The target is a bacterial gamma-glutamylcyclotransferase.

Target sequence: MYYFAYGSNMNLDQMKIRCPDSIFIRRVFLTGYRFVYDGKSYSRRGGVANIVKSAEDIVWGGLFEITESCLKNLDEYEGYPSFYNRKEFQVQDDERNFFNAIAYYRTGKVPSEPSSSYRQEVIQGARDCGLPEEYIKENL

Starting binder sequence: MLELFRYILSNPEAYKEALEEVREVLKWEDLKEYFDEEEIEKMLKKYGSEDNVLIYVYFVPISQ

Structure prediction before any mutation:
Amino acid sequence: MYYFAYGSNMNLDQMKIRCPDSIFIRRVFLTGYRFVYDGKSYSRRGGVANIVKSAEDIVWGGLFEITESCLKNLDEYEGYPSFYNRKEFQVQDDERNFFNAIAYYRTGKVPSEPSSSYRQEVIQGARDCGLPEEYIKENL
Amino acid sequence: MLELFRYILSNPEAYKEALEEVREVLKWEDLKEYFDEEEIEKMLKKYGSEDNVLIYVYFVPISQ
Repeated sequence: MYYFAYGSNMNLDQMKIRCPDSIFIRRVFLTGYRFVYDGKSYSRRGGVANIVKSAEDIVWGGLFEITESCLKNLDEYEGYPSFYNRKEFQVQDDERNFFNAIAYYRTGKVPSEPSSSYRQEVIQGARDCGLPEEYIKENL
Repeated sequence: MLELFRYILSNPEAYKEALEEVREVLKWEDLKEYFDEEEIEKMLKKYGSEDNVLIYVYFVPISQ
């Protein structure tokens, strides 16, 4: 099954720990959403990655192939269903190939600054996945 | 972290030590700073007790 990571799980070292069976495939993007840091995480000490509806925006991330065992692990790391929800989203690559991928999201949270260490982990993950540098600078 | 959390919940001595550690820095009433009431209720239902939820929040880095 496909998984779309747009936050710290783009970090390949972290993703390998959380989801040992995962395979990074390629960078992809989601249209009609915008990246934000929002809410407040105890362990991360600040706002954490989320996506919110925004008709003229996109969210870049990493496409992974995962197992059901991986999904159970990710559910615990994401606090599903209490902290993050999940559903399928349609994402696409640079060559107009489309993928139905699971991604985690939250609703009803207030924008909030992340800790420096969490932000840096997200930025490193974006570079691991080969996300456009302009996107990284403007959104992460 | 997830492996550690699962081990703690399955081992009575590890559970006792973990709970002592968590209680020094995190109280049940503090959770409303990070979670709304519905989120807290869902975690309580999933993990079965307040103490289990506190251990979860402390040991598992919940974030996308």

All structures and binding effects here are computed predictions, not experimental measurements.

## Mutant 1: positions 46 and 64

Lysine 46 to histidine with glutamine 64 to isoleucine, against the starting parent sequence: predicted binding is about equivalent. His46 gives up lysine's salt bridge to target Glu76 and its hydrogen bond to the target Tyr80 backbone. Ile64 loses a hydrogen bond to target Tyr3, but keeps most backbone bonds and adds packing against target Tyr104, which may compensate. Neither mutation is kept.

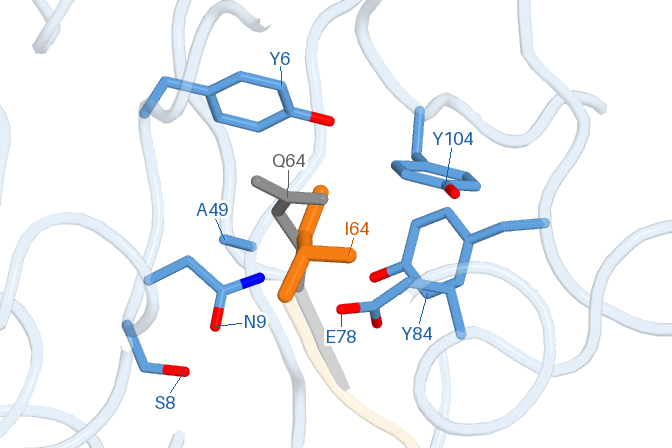
Glutamine 64 to isoleucine, with the old side chain gray, the new one orange, and target residues including Tyr6, Glu78 and Tyr104 blue. These views use one predicted model apiece and draw its polar contacts as dashes; the text goes by what most predictions agree on, which may be fewer bonds.

## Mutant 2: positions 61 and 63

Following proline 61 to alanine and serine 63 to proline, predicted binding is enhanced. In the binder's C-terminal loop, Ala61 leaves target Arg18 and Tyr77 for a backbone hydrogen bond to target Ser43. Pro63 gives up serine's bonds to target Arg18 and Tyr77 and settles against Ser41, Val48 and Phe83. Its ring may stiffen the loop in a useful shape, though neither mutation is isolated here. Both enter the parent sequence.

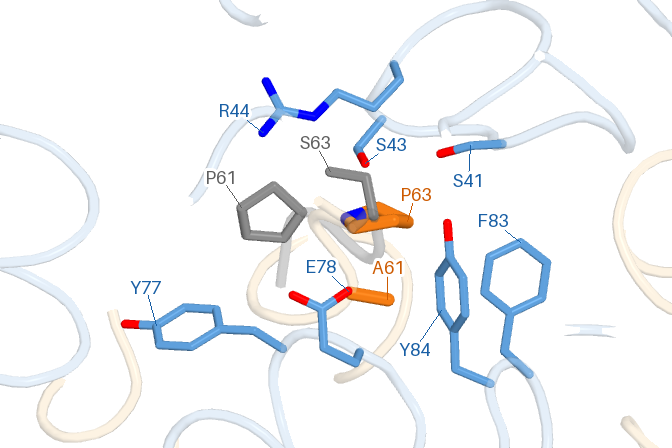
Serine 63 to proline and proline 61 to alanine, with target Ser41, Ser43, Arg44 and Phe83.

## Mutant 3: positions 1 and 64

The form carrying methionine 1 to aspartate and glutamine 64 to phenylalanine is predicted to grip the target far less tightly. No reliable bound structure emerges. Binder Met1 only grazes target Tyr77, whereas Gln64 sits among target Tyr6, Glu78 and Tyr84. A rigid ring may not fit there, but the aspartate could also contribute. The parent sequence stays.

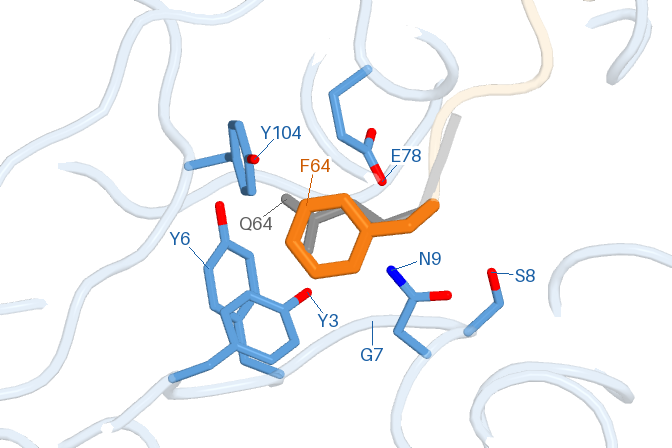
Glutamine 64 to phenylalanine, with target Tyr3, Tyr6, Ser8 and Glu78.

## Mutant 4: positions 39 and 62

Glutamate 39 to histidine and isoleucine 62 to phenylalanine are predicted to render the binder less potent at binding than the parent sequence. His39, in helix 4, still touches target Ser82 but loses the salt bridge to Lys109. Binder Phe62 adds packing on target Ser43 but loses the backbone hydrogen bond with Tyr77. Either polar loss could explain the decline, and both mutations are dropped.

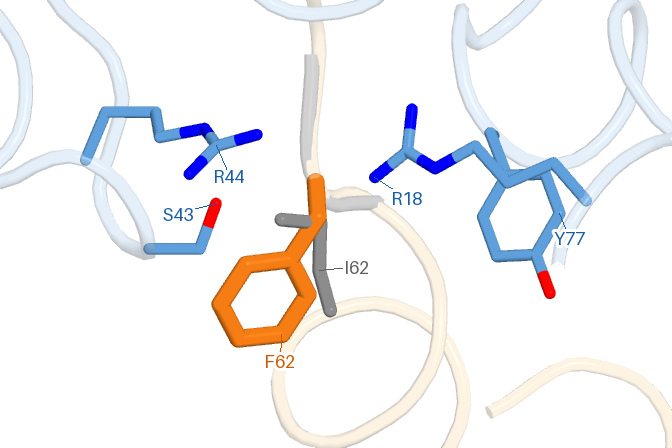
Isoleucine 62 to phenylalanine, with target Arg18, Ser43, Arg44 and Tyr77.

## Mutant 5: position 57

The binder with valine 57 to isoleucine roughly matches the parent sequence in predicted binding. Either side chain rests against target Tyr42 from helix 5, so the extra carbon seems tolerated without finding a new partner. Valine stays.

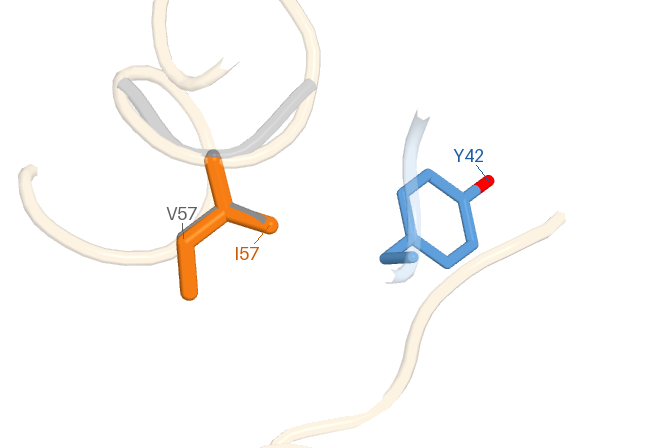
Valine 57 to isoleucine, with target Tyr42.

## Mutant 6: positions 34, 60 and 62

If tyrosine 34 to phenylalanine, valine 60 to isoleucine and isoleucine 62 to proline are introduced, the predicted verdict is severe impairment. The mutant cannot be placed reliably. In the parent sequence, Tyr34 lies along target Lys40, Ser41 and Tyr42, Val60 touches target Glu76, and Ile62 pairs its backbone with that of target Tyr77. Proline lacks an amide hydrogen and could disrupt that pairing, although the three effects are not separated. None is kept.

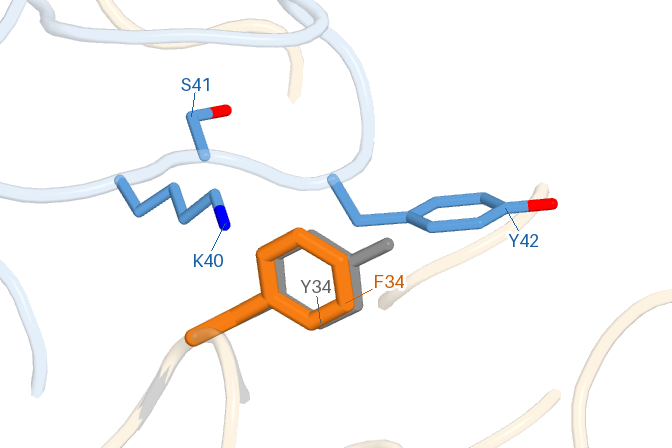
Tyrosine 34 to phenylalanine, with target Lys40, Ser41 and Tyr42.

## Mutant 7: position 33

Glutamate 33 to aspartate, against the parent sequence: computed binding is about the same. Both acids, in helix 3, only brush target Lys40, so shortening the side chain while preserving its charge appears to cost little. Glutamate stays.

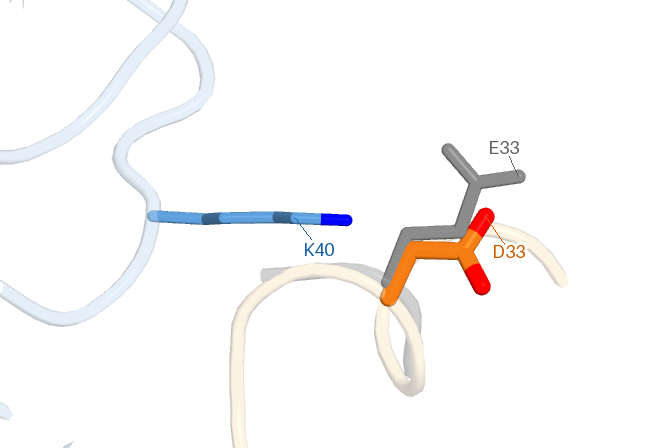
Glutamate 33 to aspartate, with target Lys40.

## Mutant 8: positions 55, 60 and 62

Following isoleucine 55 to leucine, valine 60 to arginine and isoleucine 62 to aspartate, modelled binding is enhanced. Position 55 has no lasting target contact either way. Where Val60 simply touches target Glu76, Arg60 forms a salt bridge with it and a hydrogen bond to target Tyr77. Binder Asp62 keeps isoleucine's backbone bonds and adds salt bridges to target Arg18 and Arg44 and a hydrogen bond to Ser43.

Elsewhere, binder Arg6 and Glu39 gain salt bridges to target Glu76 and Arg106 respectively, while binder Leu2 loses its packing and binder Glu3 comes near the like-charged Glu76. Better charge pairing overall plausibly explains the gain, though no single mutation can take credit. All three carry forward.

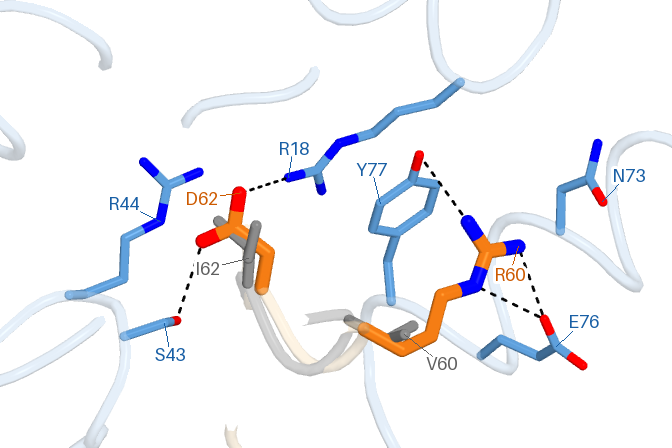
Isoleucine 62 to aspartate and valine 60 to arginine, with target Arg18, Arg44, Glu76 and Tyr77.

## Mutant 9: positions 6 and 35

The form with arginine 6 to asparagine and phenylalanine 35 to isoleucine is expected to hold the target far less tightly. Its placement is uncertain. Short, neutral asparagine cannot reproduce the salt bridge from helix 1 to target Glu76, and isoleucine removes the aromatic ring that a binder loop sets against target Phe83. Either loss may matter, and neither mutation is kept.

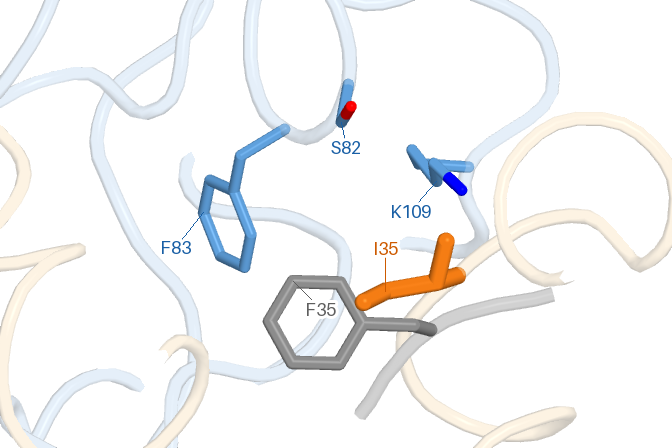
Phenylalanine 35 to isoleucine, with target Ser82, Phe83 and Lys109.

## Mutant 10: positions 62 and 64

Aspartate 62 to serine and glutamine 64 to arginine render the binder far less potent in predicted binding. No dependable complex is obtained. Serine lacks the charge that pairs with target Arg18 and Arg44, while a long, charged arginine may fit poorly beside target Tyr6 and Tyr84, even with Glu78 nearby. The parent sequence is unchanged.

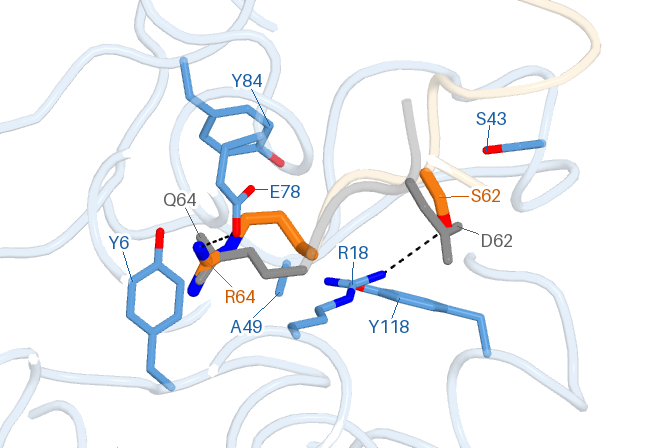
Glutamine 64 to arginine and aspartate 62 to serine, with target Tyr6, Arg18, Glu78 and Tyr84.

## Mutant 11: positions 33 and 56

The binder with glutamate 33 to lysine and tyrosine 56 to arginine greatly underperforms the parent sequence in predicted binding. It finds no convincing bound arrangement. Binder Glu33 by now forms a salt bridge with target Lys40, so lysine could turn attraction into repulsion. Binder Tyr56 hydrogen-bonds to the backbone of target Glu76 and Gly79, a geometry that flexible arginine may not reproduce. Both mutations are dropped.

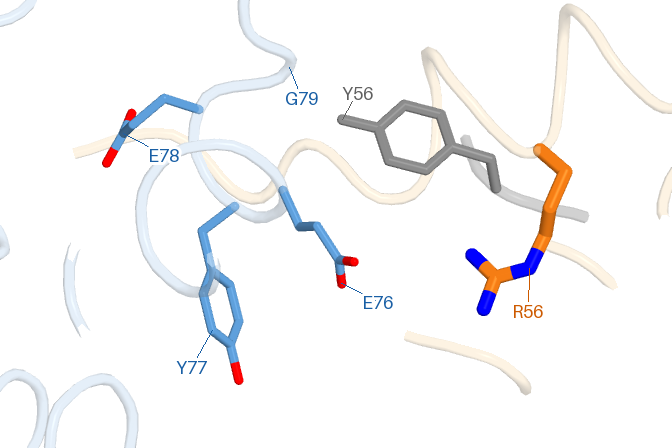
Tyrosine 56 to arginine, with target Glu76, Tyr77, Glu78 and Gly79.

## Mutant 12: position 34

If tyrosine 34 to aspartate is introduced, predicted binding is severely impaired. This mutation in helix 3 is enough to leave the complex without a trustworthy model. A small acid probably cannot replace the broad ring covering target Lys40, Ser41 and Tyr42, despite the lysine's opposite charge. Tyrosine stays.

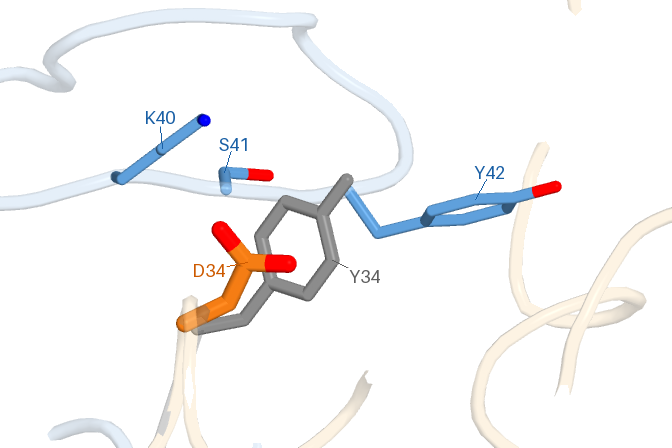
Tyrosine 34 to aspartate, overlaid on the parent sequence's pose, with target Lys40, Ser41 and Tyr42.

## Mutant 13: position 61

Alanine 61 to methionine, against the parent sequence: predicted binding is better. Alanine's backbone hydrogen bond to target Ser43 gives way to packing against target Gly79 and Phe83. The long, flexible side chain apparently reaches nonpolar surface that a methyl group cannot. Met61 joins the parent sequence.

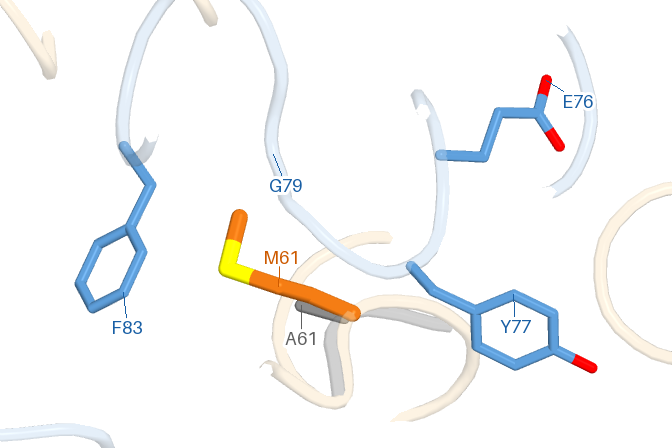
Alanine 61 to methionine, with target Glu76, Tyr77, Gly79 and Phe83.

## Mutant 14: positions 58 and 63

Following tyrosine 58 to phenylalanine and proline 63 to tryptophan, computed binding is sharply reduced. The new contacts cannot be assigned with confidence. Phe58 retains a ring that could meet target Tyr42, whereas Trp63 puts much more bulk where proline fits against target Ser41 and Phe83. Crowding there is plausible but unproven. Neither mutation is kept.

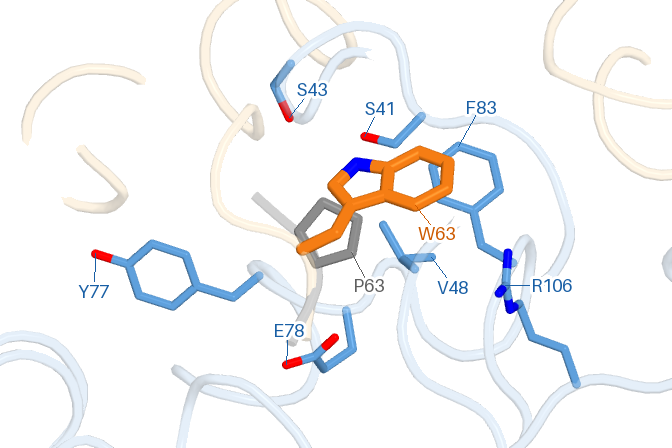
Proline 63 to tryptophan, with target Ser41, Val48, Glu78 and Phe83.

## Mutant 15: positions 25 and 58

The form carrying valine 25 to tryptophan and tyrosine 58 to threonine is predicted to grip far less tightly. Position 25, in helix 2, still only skims target Tyr42, and Thr58 still lies against it. Binder Glu33 and Pro63 lose packing on target Lys40 and Ser41 respectively, but these modest changes do not explain so large a drop. The parent sequence stays.

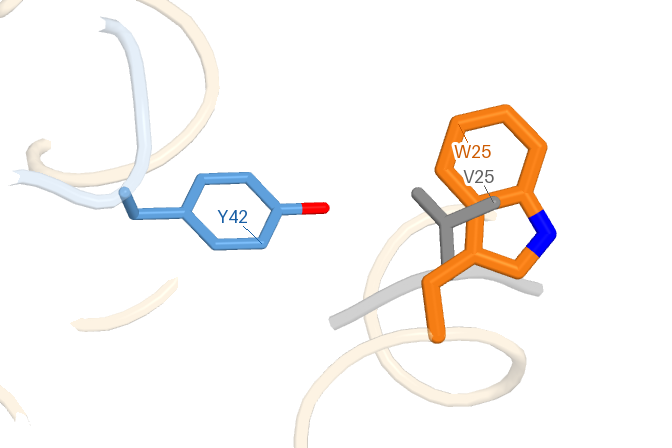
Valine 25 to tryptophan, with target Tyr42.

## Mutant 16: position 63

Proline 63 to serine is expected to make the binder far less potent at binding. Serine keeps the backbone bond to target Arg44 but touches Val48 in place of Ser41 and Phe83. Binder Glu33 and Asp36 also lose their salt bridges to target Lys40 and Lys109. This lone reversion supports proline's value in the current sequence, perhaps through both packing and loop rigidity. Proline stays.

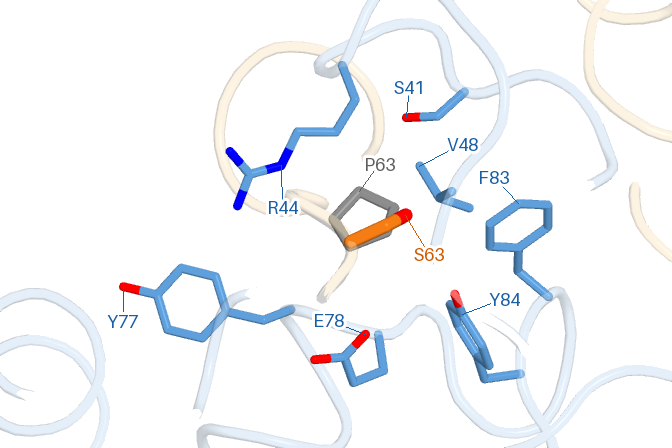
Proline 63 to serine, with target Ser41, Arg44, Val48 and Phe83.

## Mutant 17: positions 60 and 62

The binder with arginine 60 to valine and aspartate 62 to proline falls far below the parent sequence in modelled binding. Val60 still touches target Glu76 and Tyr77, but without arginine's polar bonds. Pro62 loses the salt bridges to target Arg18 and Arg44 and the hydrogen bonds to Ser43 and the Tyr77 backbone. Dismantling this polar network probably explains the decline. Both mutations are dropped.

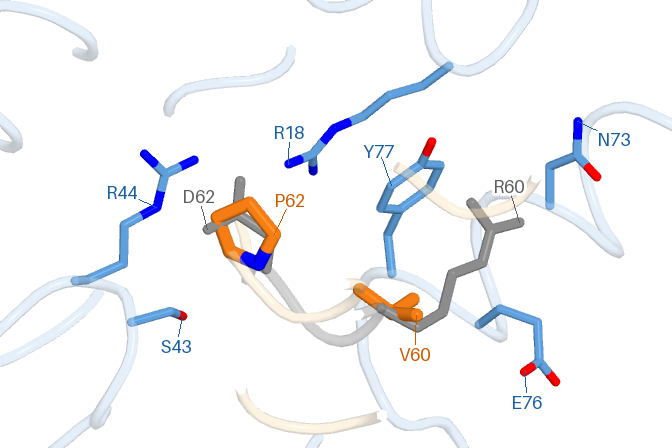
Aspartate 62 to proline and arginine 60 to valine, with target Arg18, Arg44, Glu76 and Tyr77.

## Mutant 18: position 60

If arginine 60 to methionine is introduced, the predicted verdict is essentially no change. Methionine keeps the packing on target Glu76 and Tyr77. The salt bridges from binder positions 60 and 6 disappear, perhaps offset by new packing from binder Met1 and Leu2. Charge at 60 thus seems dispensable, which points tentatively to position 62 in mutants 8 and 17. Arginine stays.

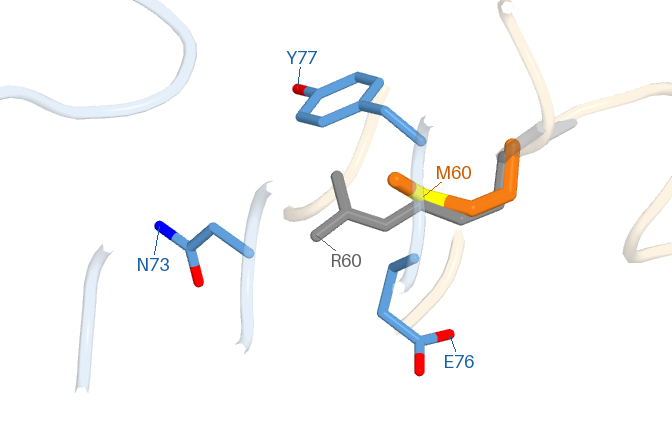
Arginine 60 to methionine, with target Asn73, Glu76 and Tyr77.

## Final sequence and target preferences

The best design is mutant 13, predicted to bind far better than the start, with a confidently modelled interface. It carries Leu55, Arg60, Met61, Asp62 and Pro63.

Final binder sequence: MLELFRYILSNPEAYKEALEEVREVLKWEDLKEYFDEEEIEKMLKKYGSEDNVLLYVYFRMDPQ

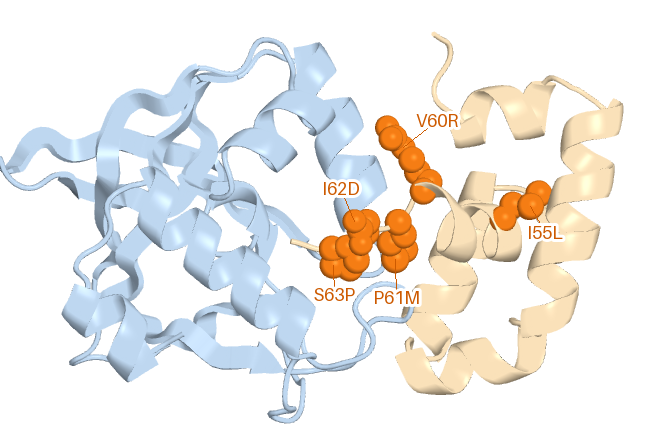
The whole final complex, with the target pale blue, the binder pale orange, and side chains that differ from the start as orange spheres.

The predictions favor a closely fitted C-terminal loop. Single mutations support a long nonpolar residue at 61, reaching target Gly79 and Phe83, and proline at 63, against target Ser41 and Phe83. Combined mutations suggest a small acid at 62, between target Arg18 and Arg44, and a medium-sized residue at 64, such as glutamine or isoleucine, whose backbone bonds to target Ser8. Just before the loop, position 60 accepts arginine or methionine, and 57 accepts valine or isoleucine.

Farther out, the predictions favor keeping binder Tyr34 across target Lys40, Ser41 and Tyr42. Less directly, they support aromatics at 35, 56 and 58, acids at 33 and 39 facing target lysines, and arginine at 6.

They disfavor aspartate at 34 and serine at 63. Proline at 62, large side chains at 62 through 64, and a positive charge at 33 also look best avoided, although each appears only alongside other mutations.